Refining a nanobody against an anti-anti-sigma factor

The target is a Geodermatophilus anti-anti-sigma factor, possibly one domain of it: MTAHPEDVRPLPGSMTVRDEGDGPVLCLRGEVDTEVATRFKQRQGRTPLLVDAIDAAGVSFLSSTALSILARCVEAAFAVGRRPVLRASSPIVERMLQLSGLQDDFDRPPGTSGRSEPPN

The starting nanobody, numbered sequentially along its chain, is: DVQLVESGGGLVHPGGSLRLSCAASGRTSSISITGWFRQAPGKDREFVAAITLSDGDTYYADSVQGRFTISRDNDKNSVYLQMNSLKPEDTAVYYCAAVLDNPGSSSRREYAYWGRGTQVTVSS

Computed backbone of the complex, before any changes:
Amino acid sequence: MTAHPEDVRPLPGSMTVRDEGDGPVLCLRGEVDTEVATRFKQRQGRTPLLVDAIDAAGVSFLSSTALSILARCVEAAFAVGRRPVLRASSPIVERMLQLSGLQDDFDRPPGTSGRSEPPN
Amino acid sequence: DVQLVESGGGLVHPGGSLRLSCAASGRTSSISITGWFRQAPGKDREFVAAITLSDGDTYYADSVQGRFTISRDNDKNSVYLQMNSLKPEDTAVYYCAAVLDNPGSSSRREYAYWGRGTQVTVSS
């Protein structure tokens, strides 16, 4: 193995899982491009991606790789009989969810950006 | 549209094993998630285990983690639940259920297809 982990450049965005006491939250910020998303997948490995909420308010770009990770979050929630919560969003995220057919798979708290929906 | 049939339930002693099968028919290529749920008398139905078609990821309730294993055989359109180290509290009717791929409509994705259940009884 010849990789140099310390030689990693800062990325223009981030994708991380944060524990907020009520459970894990997937946080996306900035330009979540293919490299940001791929590095997240590598860190996550085969661990199921079951989160209580997704926070994407600060996203300015969402790659197809990042979108596939969101689809995995949706699938994980449905697998255990839950619906994922999109706690915060941005116009680009909402557009990408719409184009991929995922927009109606999320519960959205009242007053969030993007689509407004009553709680279930 | 999709039909699910459970088999393999029965009576077993504590510490024993059973293997449940869920055979799917109909539009089986549309199944995205297959799961097992159980319901003991007087209790709410609870999640047990699930497997996704996409990546083959598996999910387990905490109460069965390490004892139960979910698997699939795509050639037979079947999903299995291997149940080891059974305890009296595992006694329940076990249901197979499926989530279909979202067809791009406004329909909510959910476990919409259910088998009729198979009884598992763990008795000393």

All structures and changes in binding here are computed predictions, unconfirmed by experiment.

What happens with the nanobody replacements S106G and Y111S in CDR3, where S106 has no steady target contact and Y111 lies against the target's A79 and G81, hydrogen-bonding to the A79 backbone? Predicted binding is much weaker, so the starting sequence remains the working design. No reliable pose emerges. Serine probably cannot match tyrosine's reach, though glycine may also loosen the loop.

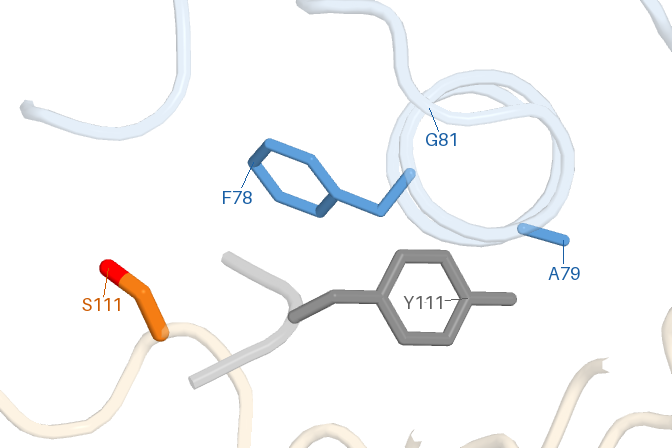
Y111S overlaid on the earlier pose near A79 and G81, with the old side chain gray, the new one orange and target residues blue. In every panel, a dashed line is a polar contact in that particular model; the text follows the consensus of the predictions, so the two can differ.

How do R108Q and A112G fare, given that CDR3's R108 presses against the target's R83 and A112 makes no lasting contact? The pair is expected to enhance affinity and becomes the working design. Q108 only grazes R83, and G112 stays clear. Relief of repulsion between two arginines is the likely reason, although neither replacement is tested alone.

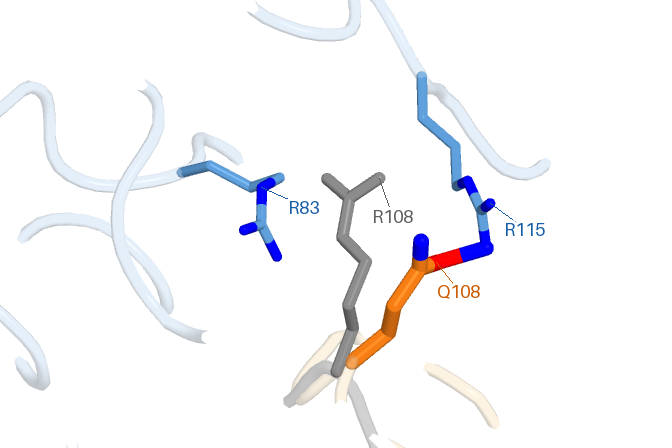
R108Q near the target's R83, with the old binder overlaid on the new pose.

Neither S32 in CDR1 nor G112 steadily touches the target, so what do S32Y and G112N do? Predicted binding is stronger, and both are carried forward. Y32 meets the target's helical E75 and F78, plausibly adding buried surface, while N112 stays out of contact. Q108 settles against the target's R83 and R109 hydrogen-bonds to it through a backbone contact, though D55 now sits near the target's similarly charged E75.

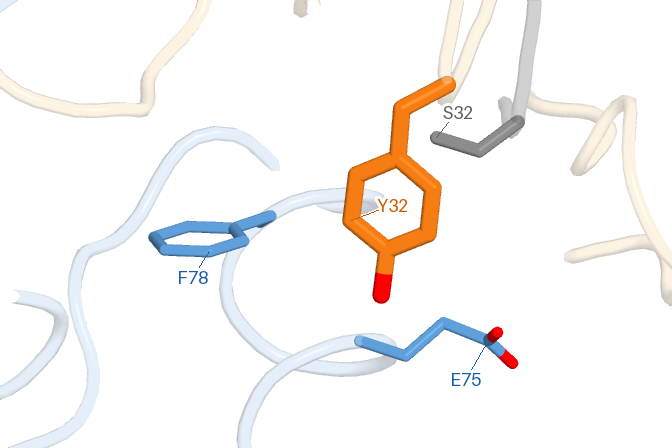
S32Y beside the target's E75 and F78.

CDR2's T52 touches the target's E75, while R109 lies against F78, bonds to R83 and forms a salt bridge with D105. What follows from T52I and R109Q? This variant is far less likely to bind, by the model, and is dropped. Its placement is uncertain. Neutral glutamine cannot keep the salt bridge, a plausible cost, but isoleucine may contribute.

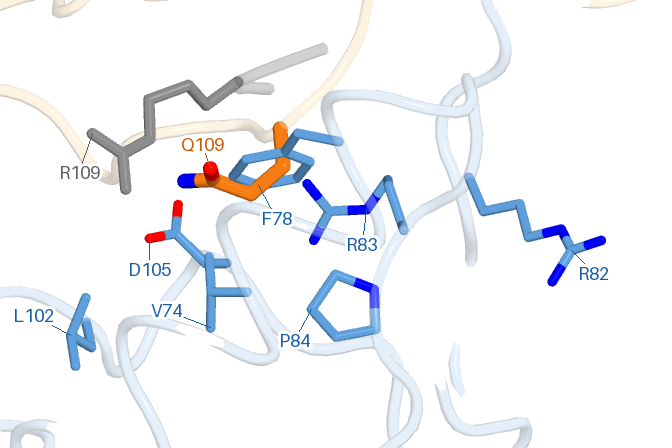
R109Q overlaid on the earlier pose near the target's F78, R83 and D105.

What about A50D and Y59H in CDR2? A50 touches the target's A79, and Y59 covers P48, A76 and A79 while hydrogen-bonding to E75. These replacements are expected to reduce affinity sharply and are not kept. The model finds no convincing arrangement. Aspartate would put charge against a methyl group, and histidine offers less surface than tyrosine; either could be responsible.

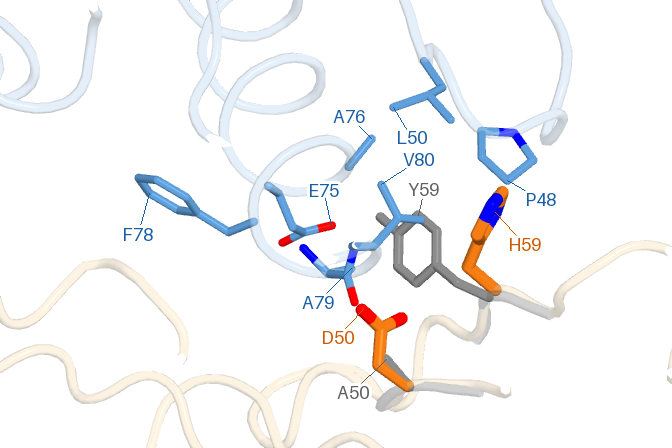
A50D and Y59H overlaid on the earlier pose near the target's P48, E75, A76 and A79.

Where do D55G and E110G lead, when D55 is near the target's negative E75 and CDR3's E110 just brushes R83? Predicted binding is far weaker, leaving the working design unchanged. No dependable pose results, and the old contacts do not explain why. Two new glycines might make the loops too flexible.

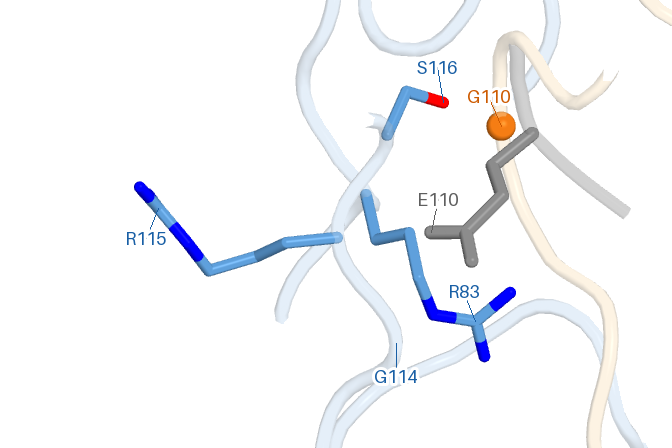
E110G overlaid on the earlier pose near the target's R83 and R115.

CDR1's I33 rests on the target's F78 and A79, and D55 still neighbors E75. How does the design respond to I33Y and D55Y? It is much less likely to bind, by the model, and both are discarded. Y33 touches E75, F78 and A79, Y55 touches E75, and E110 gains F78 and a salt bridge with R83. However, Y32 loses F78, and Q108 and R109 lose their hold on R83. The bulky rings may displace more useful contacts than they add.

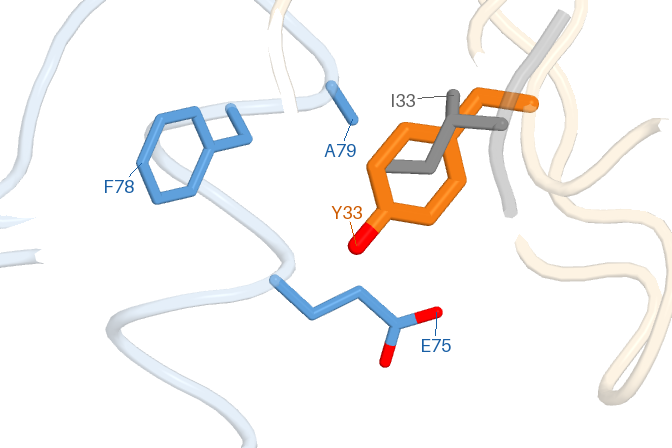
I33Y beside the target's E75, F78 and A79.

What is the effect of A50G and D57K, with A50 against the target's A79 and CDR2's D57 close to the like-charged E75? A large reduction in affinity is expected, so the working design stands. The pose is unresolved. Although lysine could in principle pair with E75, it may be repelled by the target's nearby arginines, and glycine gives up the methyl group that meets A79.

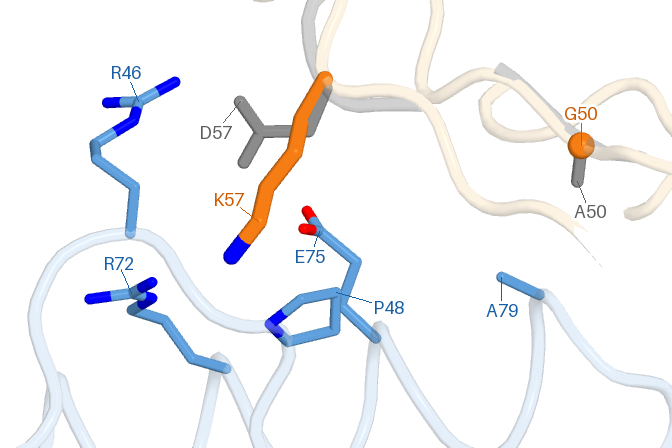
A50G and D57K overlaid on the earlier pose near the target's R46, R72, E75 and A79.

R109 engages the target's F78, R83 and D105, and Y111 engages A79 and G81. What comes of R109S with Y111R? Predicted binding is much weaker, and the pair is set aside. The nanobody docks differently, with S109 out of steady contact and R111 only skimming the target's R72. An arginine at 111 apparently cannot stand in for the two original side chains.

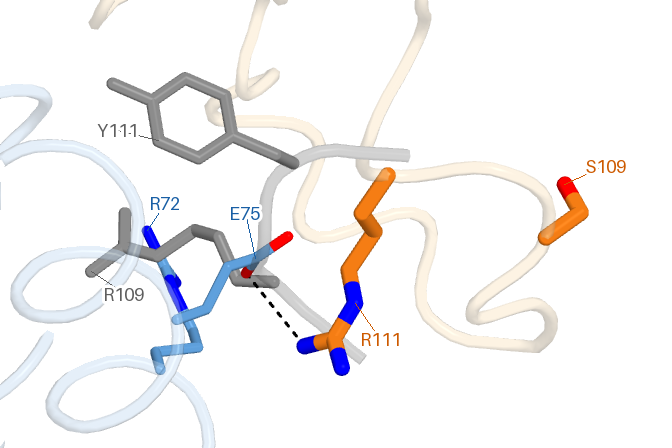
R109S and Y111R with the target's R72 and E75, the old binder overlaid on the new pose.

T52 touches the target's E75, and D57 holds a negative charge near it. What do T52V and D57T bring? This variant is more likely to bind, by the model, and becomes the working design. V52 keeps the E75 contact, T57 approaches it only lightly, and Y59 now rests against it too, although Y32 loses F78. Removing a repelling charge probably helps, while valine preserves threonine's shape; their shares cannot be separated.

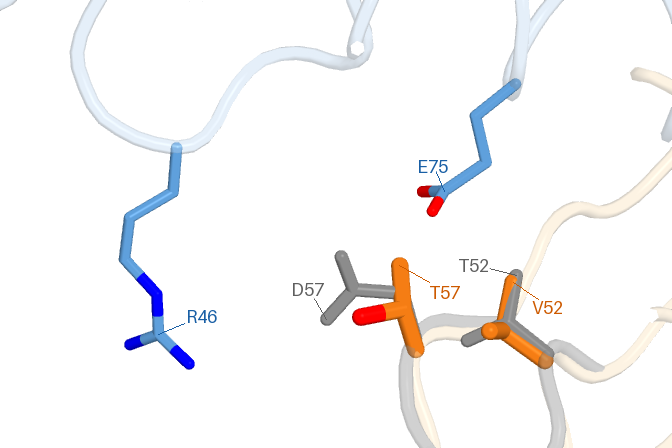
T52V and D57T near the target's E75 and R46.

How do V52L and Y59E compare, given that V52 touches the target's E75 and Y59 spans P48, E75, A76 and A79? They are expected to reduce affinity and are not adopted. L52 still meets E75, and D55 is no longer close to it, but E59 retains only P48 and A79. Losing the A76 contact and the hydrogen bond to E75 may account for the decline.

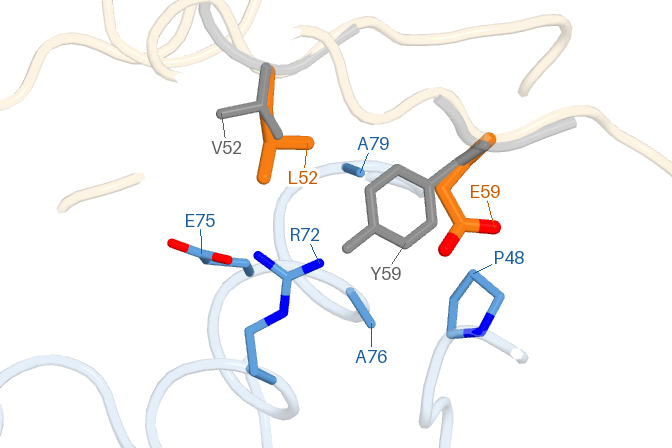
V52L and Y59E beside the target's P48, E75, A76 and A79.

Y59 hydrogen-bonds to the target's E75, and R109 pairs with its D105. What results from Y59F and R109V? Predicted binding is far weaker, and the working design holds. No trustworthy complex forms. Phenylalanine keeps the ring but lacks the hydroxyl, and valine lacks arginine's length and charge, so both polar links are presumably lost.

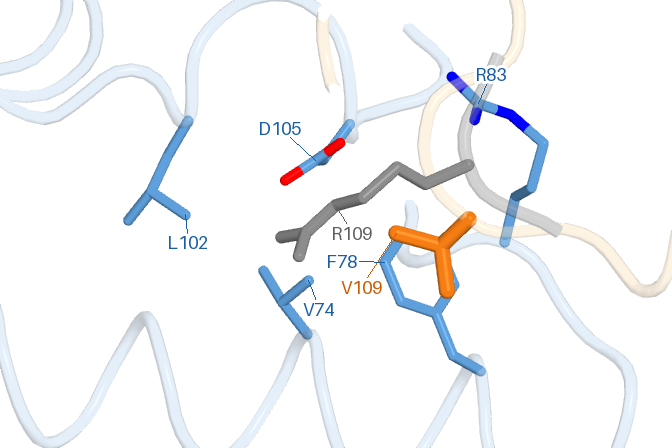
R109V overlaid on the earlier pose near the target's F78, R83 and D105.

Y59 and Y111 both touch the target's A79, hydrogen-bonding to E75 and the A79 backbone respectively. What if they receive Y59L and Y111W? The nanobody is far less likely to bind, by the model, so both tyrosines stay. Its position is poorly defined. Leucine cannot donate a side-chain hydrogen bond, and tryptophan's larger ring may fit badly.

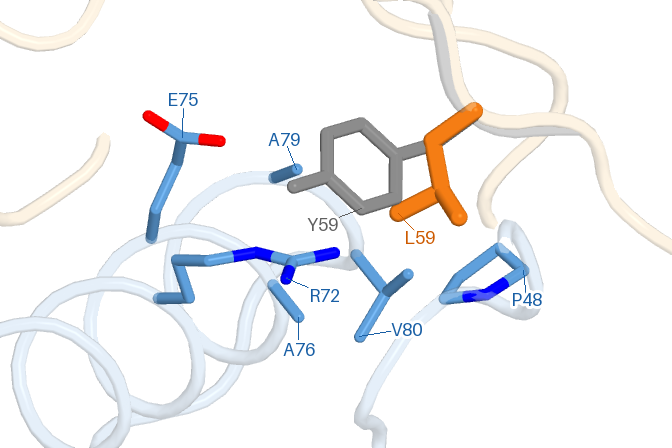
Y59L overlaid on the earlier pose near the target's P48, E75, A76 and A79.

With Y59 covering the target's P48, E75, A76 and A79, and Q108 against R83, what do Y59K and Q108W change? Affinity is expected to fall steeply, and neither is retained. The model cannot place the variant with confidence. Lysine might complement E75 but lacks a flat face for the nonpolar patch, and tryptophan may crowd R83.

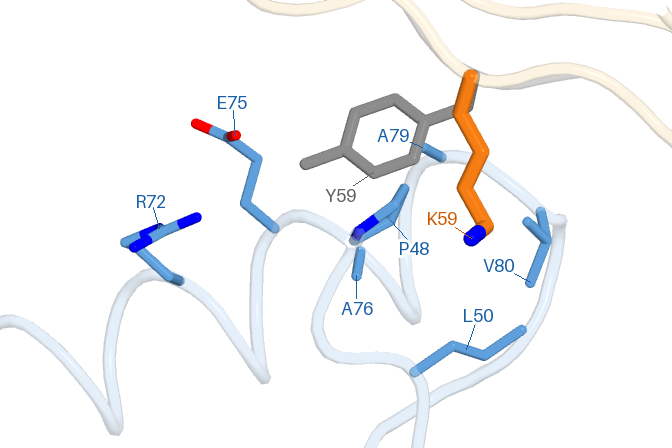
Y59K overlaid on the earlier pose near the target's P48, E75, A76 and A79.

Y32 touches the target's E75, and Y111 contacts G81 and hydrogen-bonds to the A79 backbone. How do Y32K and Y111F turn out? Predicted binding is much weaker, so the working design is unchanged. No pose is well supported. The missing hydroxyl at 111 could matter, as could the missing ring at 32.

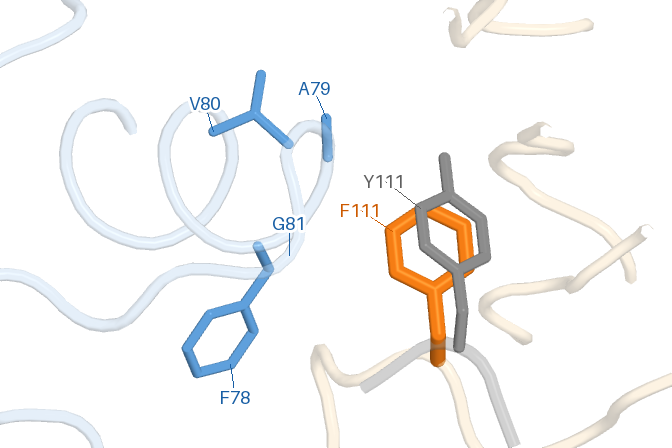
Y111F near the target's F78, A79, V80 and G81.

The best design comes from round ten and carries S32Y, T52V, D57T, R108Q and A112N. Its interface is confidently modelled, and its predicted binding is far stronger than at the start: DVQLVESGGGLVHPGGSLRLSCAASGRTSSIYITGWFRQAPGKDREFVAAIVLSDGTTYYADSVQGRFTISRDNDKNSVYLQMNSLKPEDTAVYYCAAVLDNPGSSSQREYNYWGRGTQVTVSS

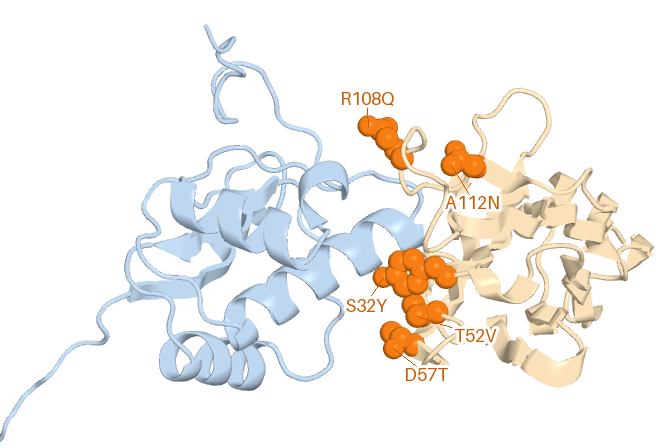
The final complex, with the target pale blue, the nanobody pale orange and side chains differing from the start as orange spheres.

The predictions favor a binder that covers the target's helix from E75 to V80 and the adjoining loop. Around A79, that means nonpolar contacts from I33, A50 and framework F47, with F37 against G81. They favor tyrosines at 59 and 111, which combine a ring with hydrogen bonding, and arginine at 109, which lies along F78 and reaches D105. Every variant altering one of these three has weaker predicted binding, although each includes a second replacement.

Facing the target's E75, the favored residues are tyrosine at 32, compact valine at 52 and neutral threonine at 57, while neutral glutamine at 108 suits R83. The predictions argue against positive charge at 108, either charge at 57, aspartate or glycine at 50, and tyrosines at 33 and 55 together. Not every like charge yields to replacement: D55 remains beside E75, since both variants that remove it are predicted to bind far more weakly.